# A minibinder for the loops of a flavodoxin-like domain

The surface that this binder covers consists mostly of loops, with a small contribution from a helix and a strand. It offers a tryptophan, small residues that leave the backbone accessible, and a mixture of acidic and basic side chains. It belongs to a flavodoxin-like domain-containing protein from Brachyspira.

Target sequence: MNKKIAIVVWSKTGNTRLMANALKEGIELQKCQADMFKAYNFDRNKAEEYSIIALGCPAMGAETLEDSEFLPMYNDIKSVLKNKRVFFFGSYSWGDGKWMRDWVEDAKNNNINLFREPIIAKEKPTDDILLKMKEVGADLSRD

The starting design, a helical minibinder of 92 residues: SKEDEYKKLILDALRWLFKNRKKEAKKLYKELKKAKSEEEKNKIVEEFLSKFLLEFLKSQGKEKLYNELKEFVEKHIEKVIEKFLEYKPSGV

Predicted structure:
């Protein structure tokens, strides 16, 4: 049975969106449906429509999730993620990935089962990172 | 690397500023957002350096790094402003 996959993305400079596009490409190569959402267009009711949700958010400020649109959305859907296949990704510029480590720890504390280790990109994602995103998209699509 | 340490300390100082000096952070944010000339931006960044970066470094027992960090910030001023403005205060 083909599943639909939600990709929910917040992106400032476009680097996280490039990662999301590569993920979508990998999903579509497996002939599965990838539905793209901006953070403000996704909520708990929408999350319940999907068994597979990928979430993309860059490191903001001194290494936090974006807090005007993405974080409220994440907090709204968090309680329904524990029975779903979930994947995290994002880009950063300065820093060392702290926002993603904190985000993973929060997911762990909320019993969210991450399908794979998050993929992060320093600045513009390299072709290697985009290939890894595409591979995860394909893997997310498989049973 | 040494530059990675400087970047981390600057990000920590920004986090500290927006958590512990909220009114001052909001004022600087608004001023940076309105700044149109390099001279205006330099003045605002100098206030950040001399008042808040220094205070933060003292609180961490790292005051001796101030001159090195000041030079690093001045060399990378546009990126520092970018990271600063990513910390949008509530109500702005």
């Amino acid at each position: 049975m083909n599943k639909k996959i939600a990709i929910v993305v917040w992106s400032k400079t476009g680097n996280t969106r490039l990662m999301a596009n590569a993920l979508k490409e990998g999903i579509e190569l497996q002939k599965c449906q990838a539905d793209m959402f901006k953070a403000y267009n996704f909520d708990r009711n929408k999350a319940e429509e999907y068994s597979i949700i990928a979430l993309g958010c860059p490191a903001m400020g001194a290494e936090t999730l974006e807090d005007s649109e993405f974080l409220p959305m994440y907090n709204d859907i968090k309680s329904v993620l524990k029975n779903k296949r979930v994947f995290f990704f994002g880009s950063y510029s300065w820093g060392d990935g702290k926002w993603m480590r904190d985000w993973v720890e929060d997911a762990k504390n909320n019993n969210i089962n991450l399908f794979r280790e998050p993929i992060i990109a320093k600045e513009k994602p390299t072709d290697d990172i985009l290939l890894k995103m595409k591979e995860v998209g394909a893997d997310l699509s498989r049973d | 690397s040494k530059e990675d340490e400087y970047k981390k300390l600057i990000l920590d100082a920004l986090r500290w500023l927006f958590k512990n000096r909220k009114k001052e952070a909001k004022k600087l944010y608004k001023e940076l957002k309105k700044a149109k000339s390099e001279e205006e931006k330099n003045k605002i960044v100098e206030e950040f350096l001399s008042k808040f970066l220094l205070e933060f470094l003292k609180s961490q027992g790292k005051e001796k790094l101030y001159n090195e960090l000041k030079e690093f910030v001045e060399k990378h001023i546009e990126k520092v402003i970018e990271k600063f403005l990513e910390y949008k205060p509530s109500g702005v």

On the target, one loop stretch includes M60, G61, A62, E63 and T64, and another runs from S93 through W94 to D96. The target's K12, K98 and K122 supply positive charge.

All structures and binding effects here are computed, not measured. Each step makes one mutation in the working design, the best design so far, and is judged against it.

## Helices 3 and 1 of the binder

Step 1, F52K in helix 3, is computed to be strongly favorable. The starting design cannot be placed on the target with confidence, whereas the variant can, although K52 makes no lasting contact with the target. Exchanging an aromatic ring for a charged side chain may favor a different helix arrangement or remove a competing hydrophobic patch, but the contacts do not explain the gain. K52 enters the working design.

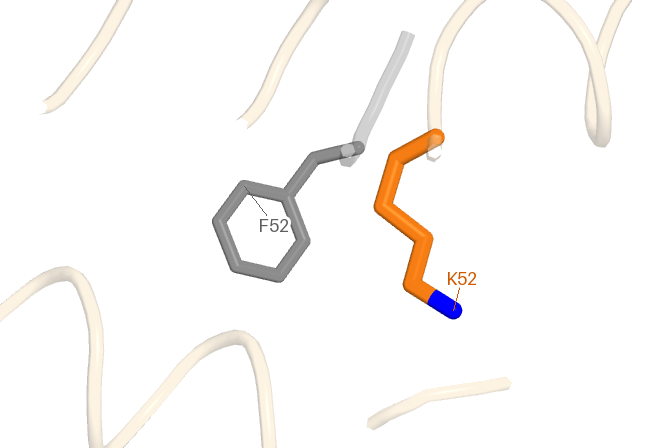
F52K, with the old side chain gray and the new one orange; target residues, blue in close-ups, are too distant to be drawn here. Here and below, any dashes link polar atoms that lie close in one sampled model; the text goes by what most predictions agree on, which may be fewer bonds.

In step 2, A13I in helix 1 leaves predicted binding about the same. Neither alanine nor the bulkier isoleucine holds a contact with the target, so the added carbon apparently buys nothing. A13 stays.

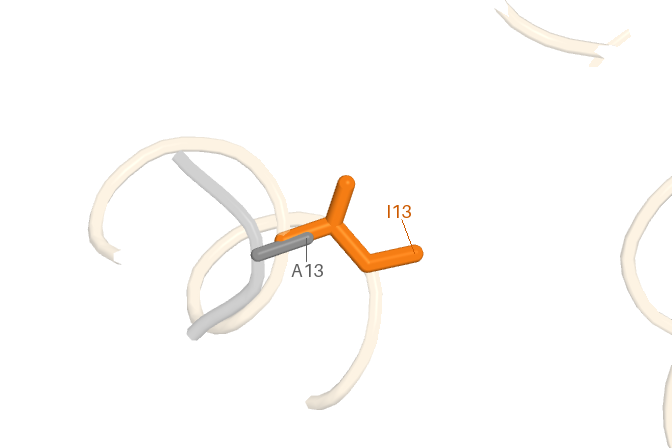
A13I, with no target residue near enough to draw.

## Helix 1 between the target's loops

Step 3, L11M, gives a poorer predicted binder. The binder's L11 rests against target A62, E63 and W94, spanning both loop stretches, and methionine reaches the same residues. Elsewhere, however, the salt bridges from binder K8 to target D96 and from binder R15 to target E63 disappear, as does the packing of binder Y87 against target T64. Branched leucine may seat the helix more precisely than the longer, more flexible methionine, and it is retained.

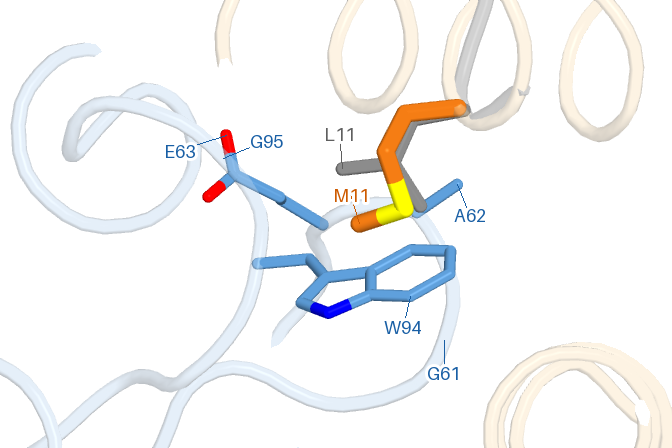
L11M beside target G61, A62, E63, W94 and G95.

## A connecting loop of the binder

A35G, step 4, is computed to be neutral. Glycine allows a backbone more freedom, but this loop position has no stable partner on the target before or after. The mutation is not kept.

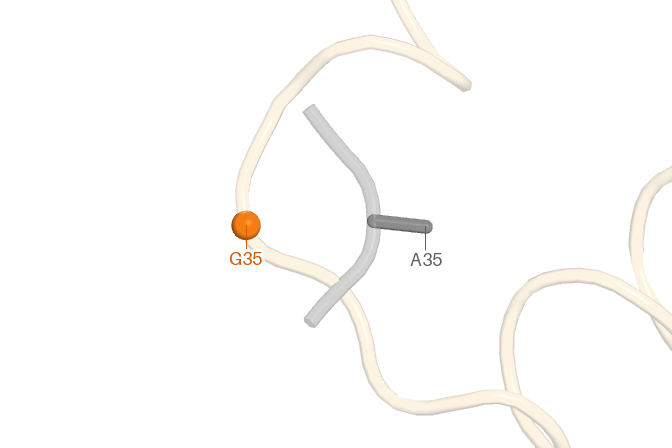
A35G, with the old binder laid onto the new pose and no target residue in range.

## Helix 1 beside target A62, E63 and K98

With R15D in step 5, the design is far less likely to bind, by the model. Binder R15 hydrogen-bonds to the backbone of target A62, forms a salt bridge with E63 and lies against K98. With aspartate, no reliable binding arrangement emerges. A short, acidic side chain cannot donate that hydrogen bond and would probably repel E63. R15 stays.

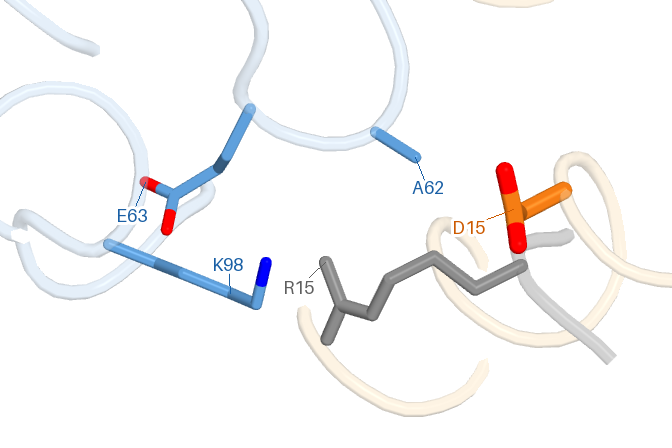
R15D with target A62, E63 and K98.

Step 6, R15K, is computed to be unfavorable. Lysine still touches target A62, but it makes neither the backbone hydrogen bond nor the E63 salt bridge, and its charge sits near the similarly charged target K98. The bridge from binder K8 to target D96 is also lost. Positive charge alone seems insufficient: arginine's broad guanidinium group can serve several acceptors at once. The working design is unchanged.

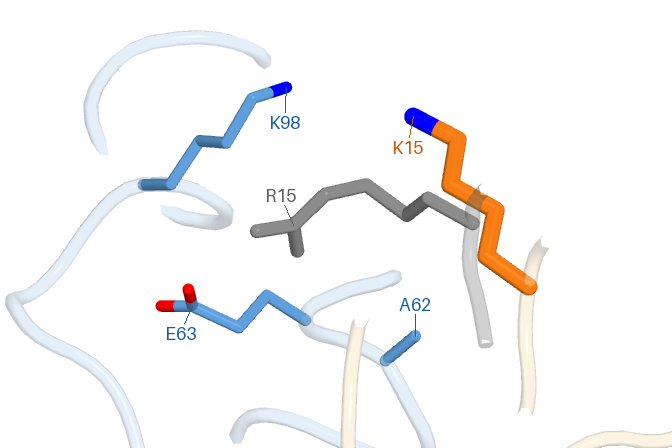
R15K with target A62, E63 and K98.

## Helix 4 beside target K12, M60 and G61

Step 7 introduces E86D, and the result is a much poorer predicted binder. Binder E86 pairs with target K12, packs against M60 and hydrogen-bonds to the G61 backbone. Aspartate, one methylene shorter, keeps the salt bridge and touches M60 and G61, but loses the hydrogen bond. Binder K8, R15 and Y87 also lose their respective links to target D96, E63 and T64. Perhaps the whole binder shifts to accommodate the shorter reach. E86 is retained.

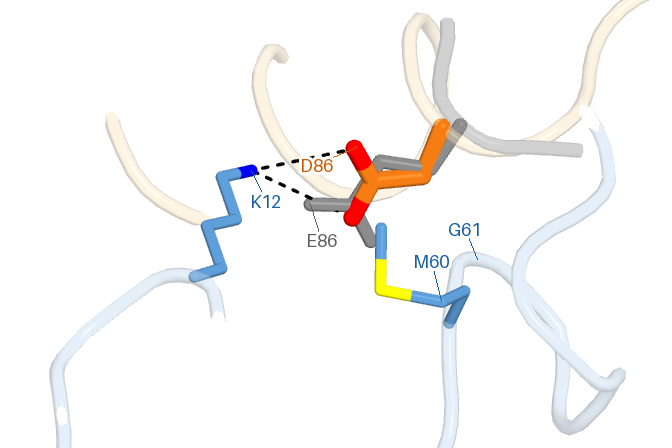
E86D near target K12, M60 and G61.

## Helix 1 beside target W94

K7L, in step 8, is computed to be strongly unfavorable. Binder K7 lies against target W94, and with leucine there the model no longer settles on a dependable complex. Lysine can lay its methylene chain along an indole ring while its charge stays in water or interacts with the ring face. Leucine, though hydrophobic, may lack the necessary shape or charge. K7 stays.

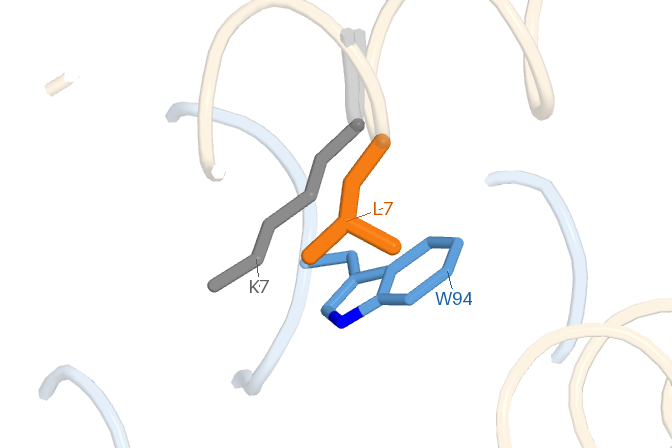
K7L and target W94, with the variant laid onto the earlier design's pose.

## The binder's loops

Step 9, K88M in the loop after helix 4, yields a better predicted binder. K88 only grazes target D67 and S68, and methionine has no persistent target contact, so no new interaction accounts for the gain. The effect may be indirect, through the conformation of the binder's tail. M88 joins K52 in the working design.

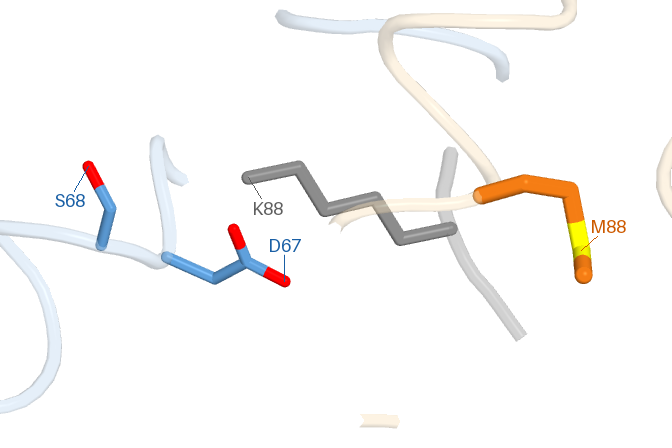
K88M with target D67 and S68.

Step 10 tries A35G on this updated design, which remains about as likely to bind, by the model. Again neither residue engages the target, and alanine is kept.

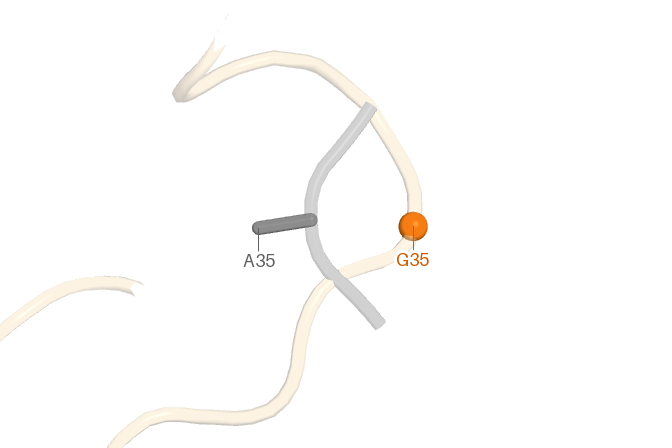
A35G, with no target residue close enough to show.

## Helices 1 and 4 along the target's charged residues

In step 11, K8N in helix 1 is computed to be favorable. Binder K8 packs against target D96 and forms a salt bridge with it, whereas asparagine merely brushes G95 and D96. The charge of binder R15 also comes close to that of target K98. These changes do not explain an improvement, although an exposed salt bridge often contributes little once the cost of desolvating and ordering its partners is paid. Losing this bridge is therefore probably not what harms the variants in steps 3, 6 and 7. N8 is carried forward.

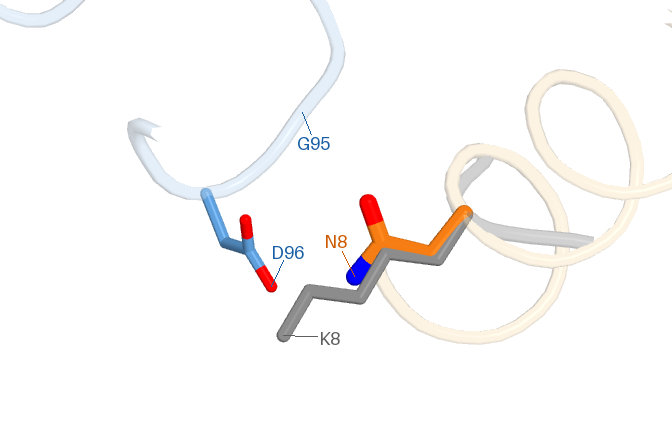
K8N next to target G95 and D96.

Step 12, E86A, makes the design less likely to bind, by the model. Alanine gives up the salt bridge to target K12, the packing against M60 and the hydrogen bond to G61, leaving only a glancing contact with G61. The charges of binder R15 and target K98 move apart, evidently without compensating. Together with E86D, this suggests that the site needs glutamate's combination of reach and hydrogen bonding. E86 stays.

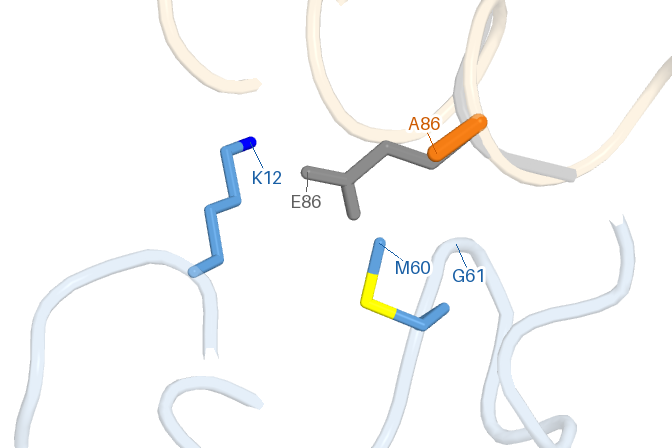
E86A near target K12, M60 and G61.

A much poorer predicted binder results from R15M in step 13. Methionine keeps the packing against target A62 but loses the backbone hydrogen bond, the E63 salt bridge and the K98 contact. Binder L11 also comes away from target E63. Every replacement tried for R15 loses the same hydrogen bond and salt bridge, which suggests that these outweigh any repulsion from K98. Arginine is retained.

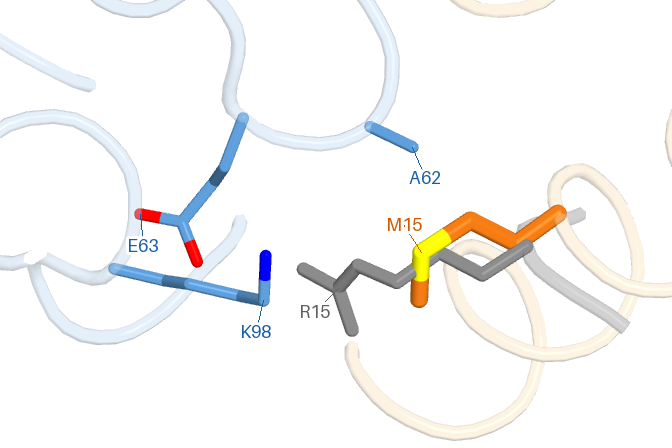
R15M with target A62, E63 and K98.

## Helix 3 of the binder

Step 14, E39K, is computed to make little difference. Neither side chain has a sustained contact with the target, which may be why even a charge reversal is tolerated. E39 remains.

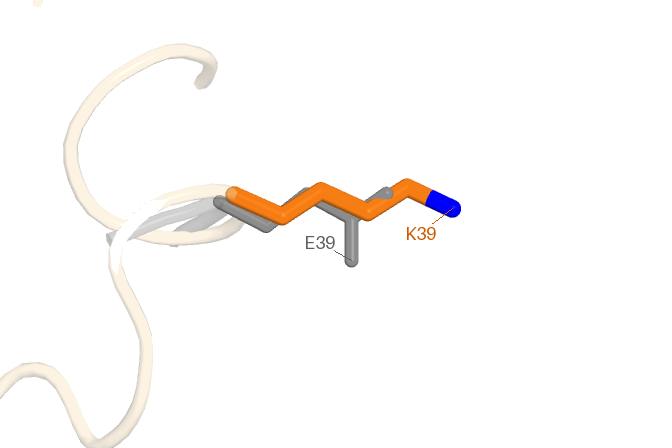
E39K, with no target residue within drawing distance.

## Helix 4 beside target S93 and W94

F72L, step 15, gives a comparable predicted binder. The binder's F72 packs against target W94. Leucine loses that contact, and binder K83 loses its own contact with the ring. Other binder side chains surround W94, so these particular contacts may be dispensable. The mutation is not adopted.

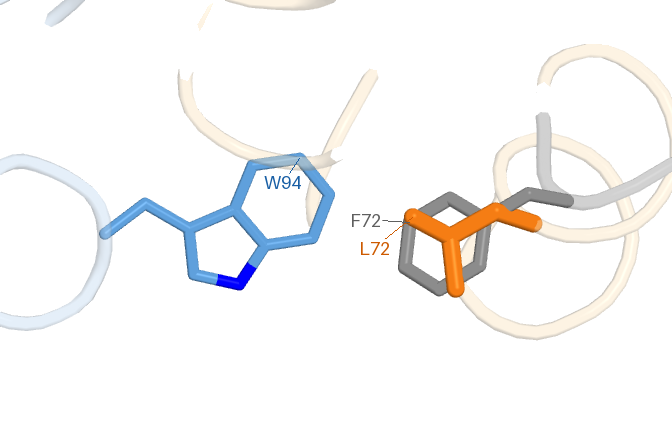
F72L with target W94.

After K83H in step 16, the design is about equally likely to bind, by the model. Binder K83 lies against target G61 and W94 and hydrogen-bonds to S93. Histidine keeps the W94 contact and hydrogen-bonds to the G61 backbone instead, while binder L11 loses touch with target A62. One hydrogen bond may roughly replace the other. K83 stays.

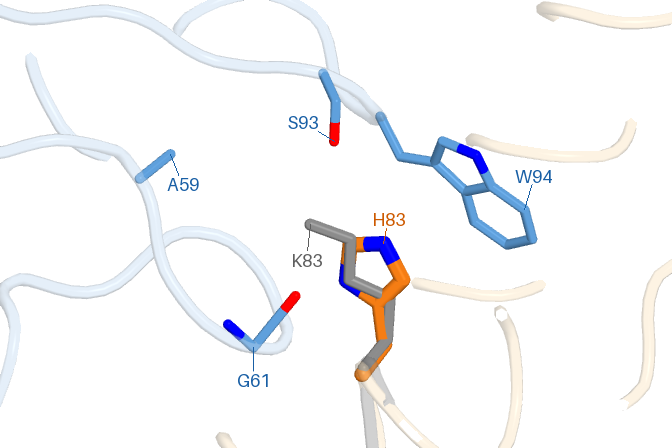
K83H among target A59, G61, S93 and W94.

## The interface as a whole

The best design, reached in step 11, carries F52K, K88M and K8N and is a far better predicted binder than the starting design.

Its sequence: SKEDEYKNLILDALRWLFKNRKKEAKKLYKELKKAKSEEEKNKIVEEFLSKKLLEFLKSQGKEKLYNELKEFVEKHIEKVIEKFLEYMPSGV

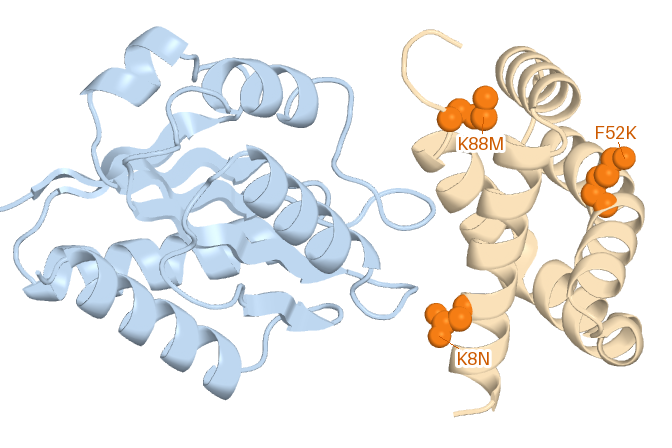
The whole final complex, with the target pale blue, the binder pale orange and side chains that differ from the start as orange spheres.

The predictions favor a binder that surrounds target W94 with nonpolar groups, rings and lysine chains: K7, I10 and L11 from helix 1, and F72, H76, K79, V80 and K83 from helix 4. They prefer lysine to leucine at position 7 and leucine to methionine at 11, but tolerate leucine at 72 and histidine at 83.

Beside this cluster, they favor long, charged side chains that engage both an opposite charge and the target's loop backbone: arginine at 15 for E63 and A62, and glutamate at 86 for K12 and G61. Other modelled contacts, untested by mutation, link binder D4 to target K122, binder E82 to target K12, binder Y87 to target G61, A62 and T64, and binder S90 to target D67.

Where there is little or no target contact, the predictions favor asparagine at 8, lysine at 52 and methionine at 88, for reasons that remain unclear. What they argue against is shortening, neutralizing or reversing the charged anchors, and assuming that a conservative swap at binder position 11, 15 or 86 is harmless.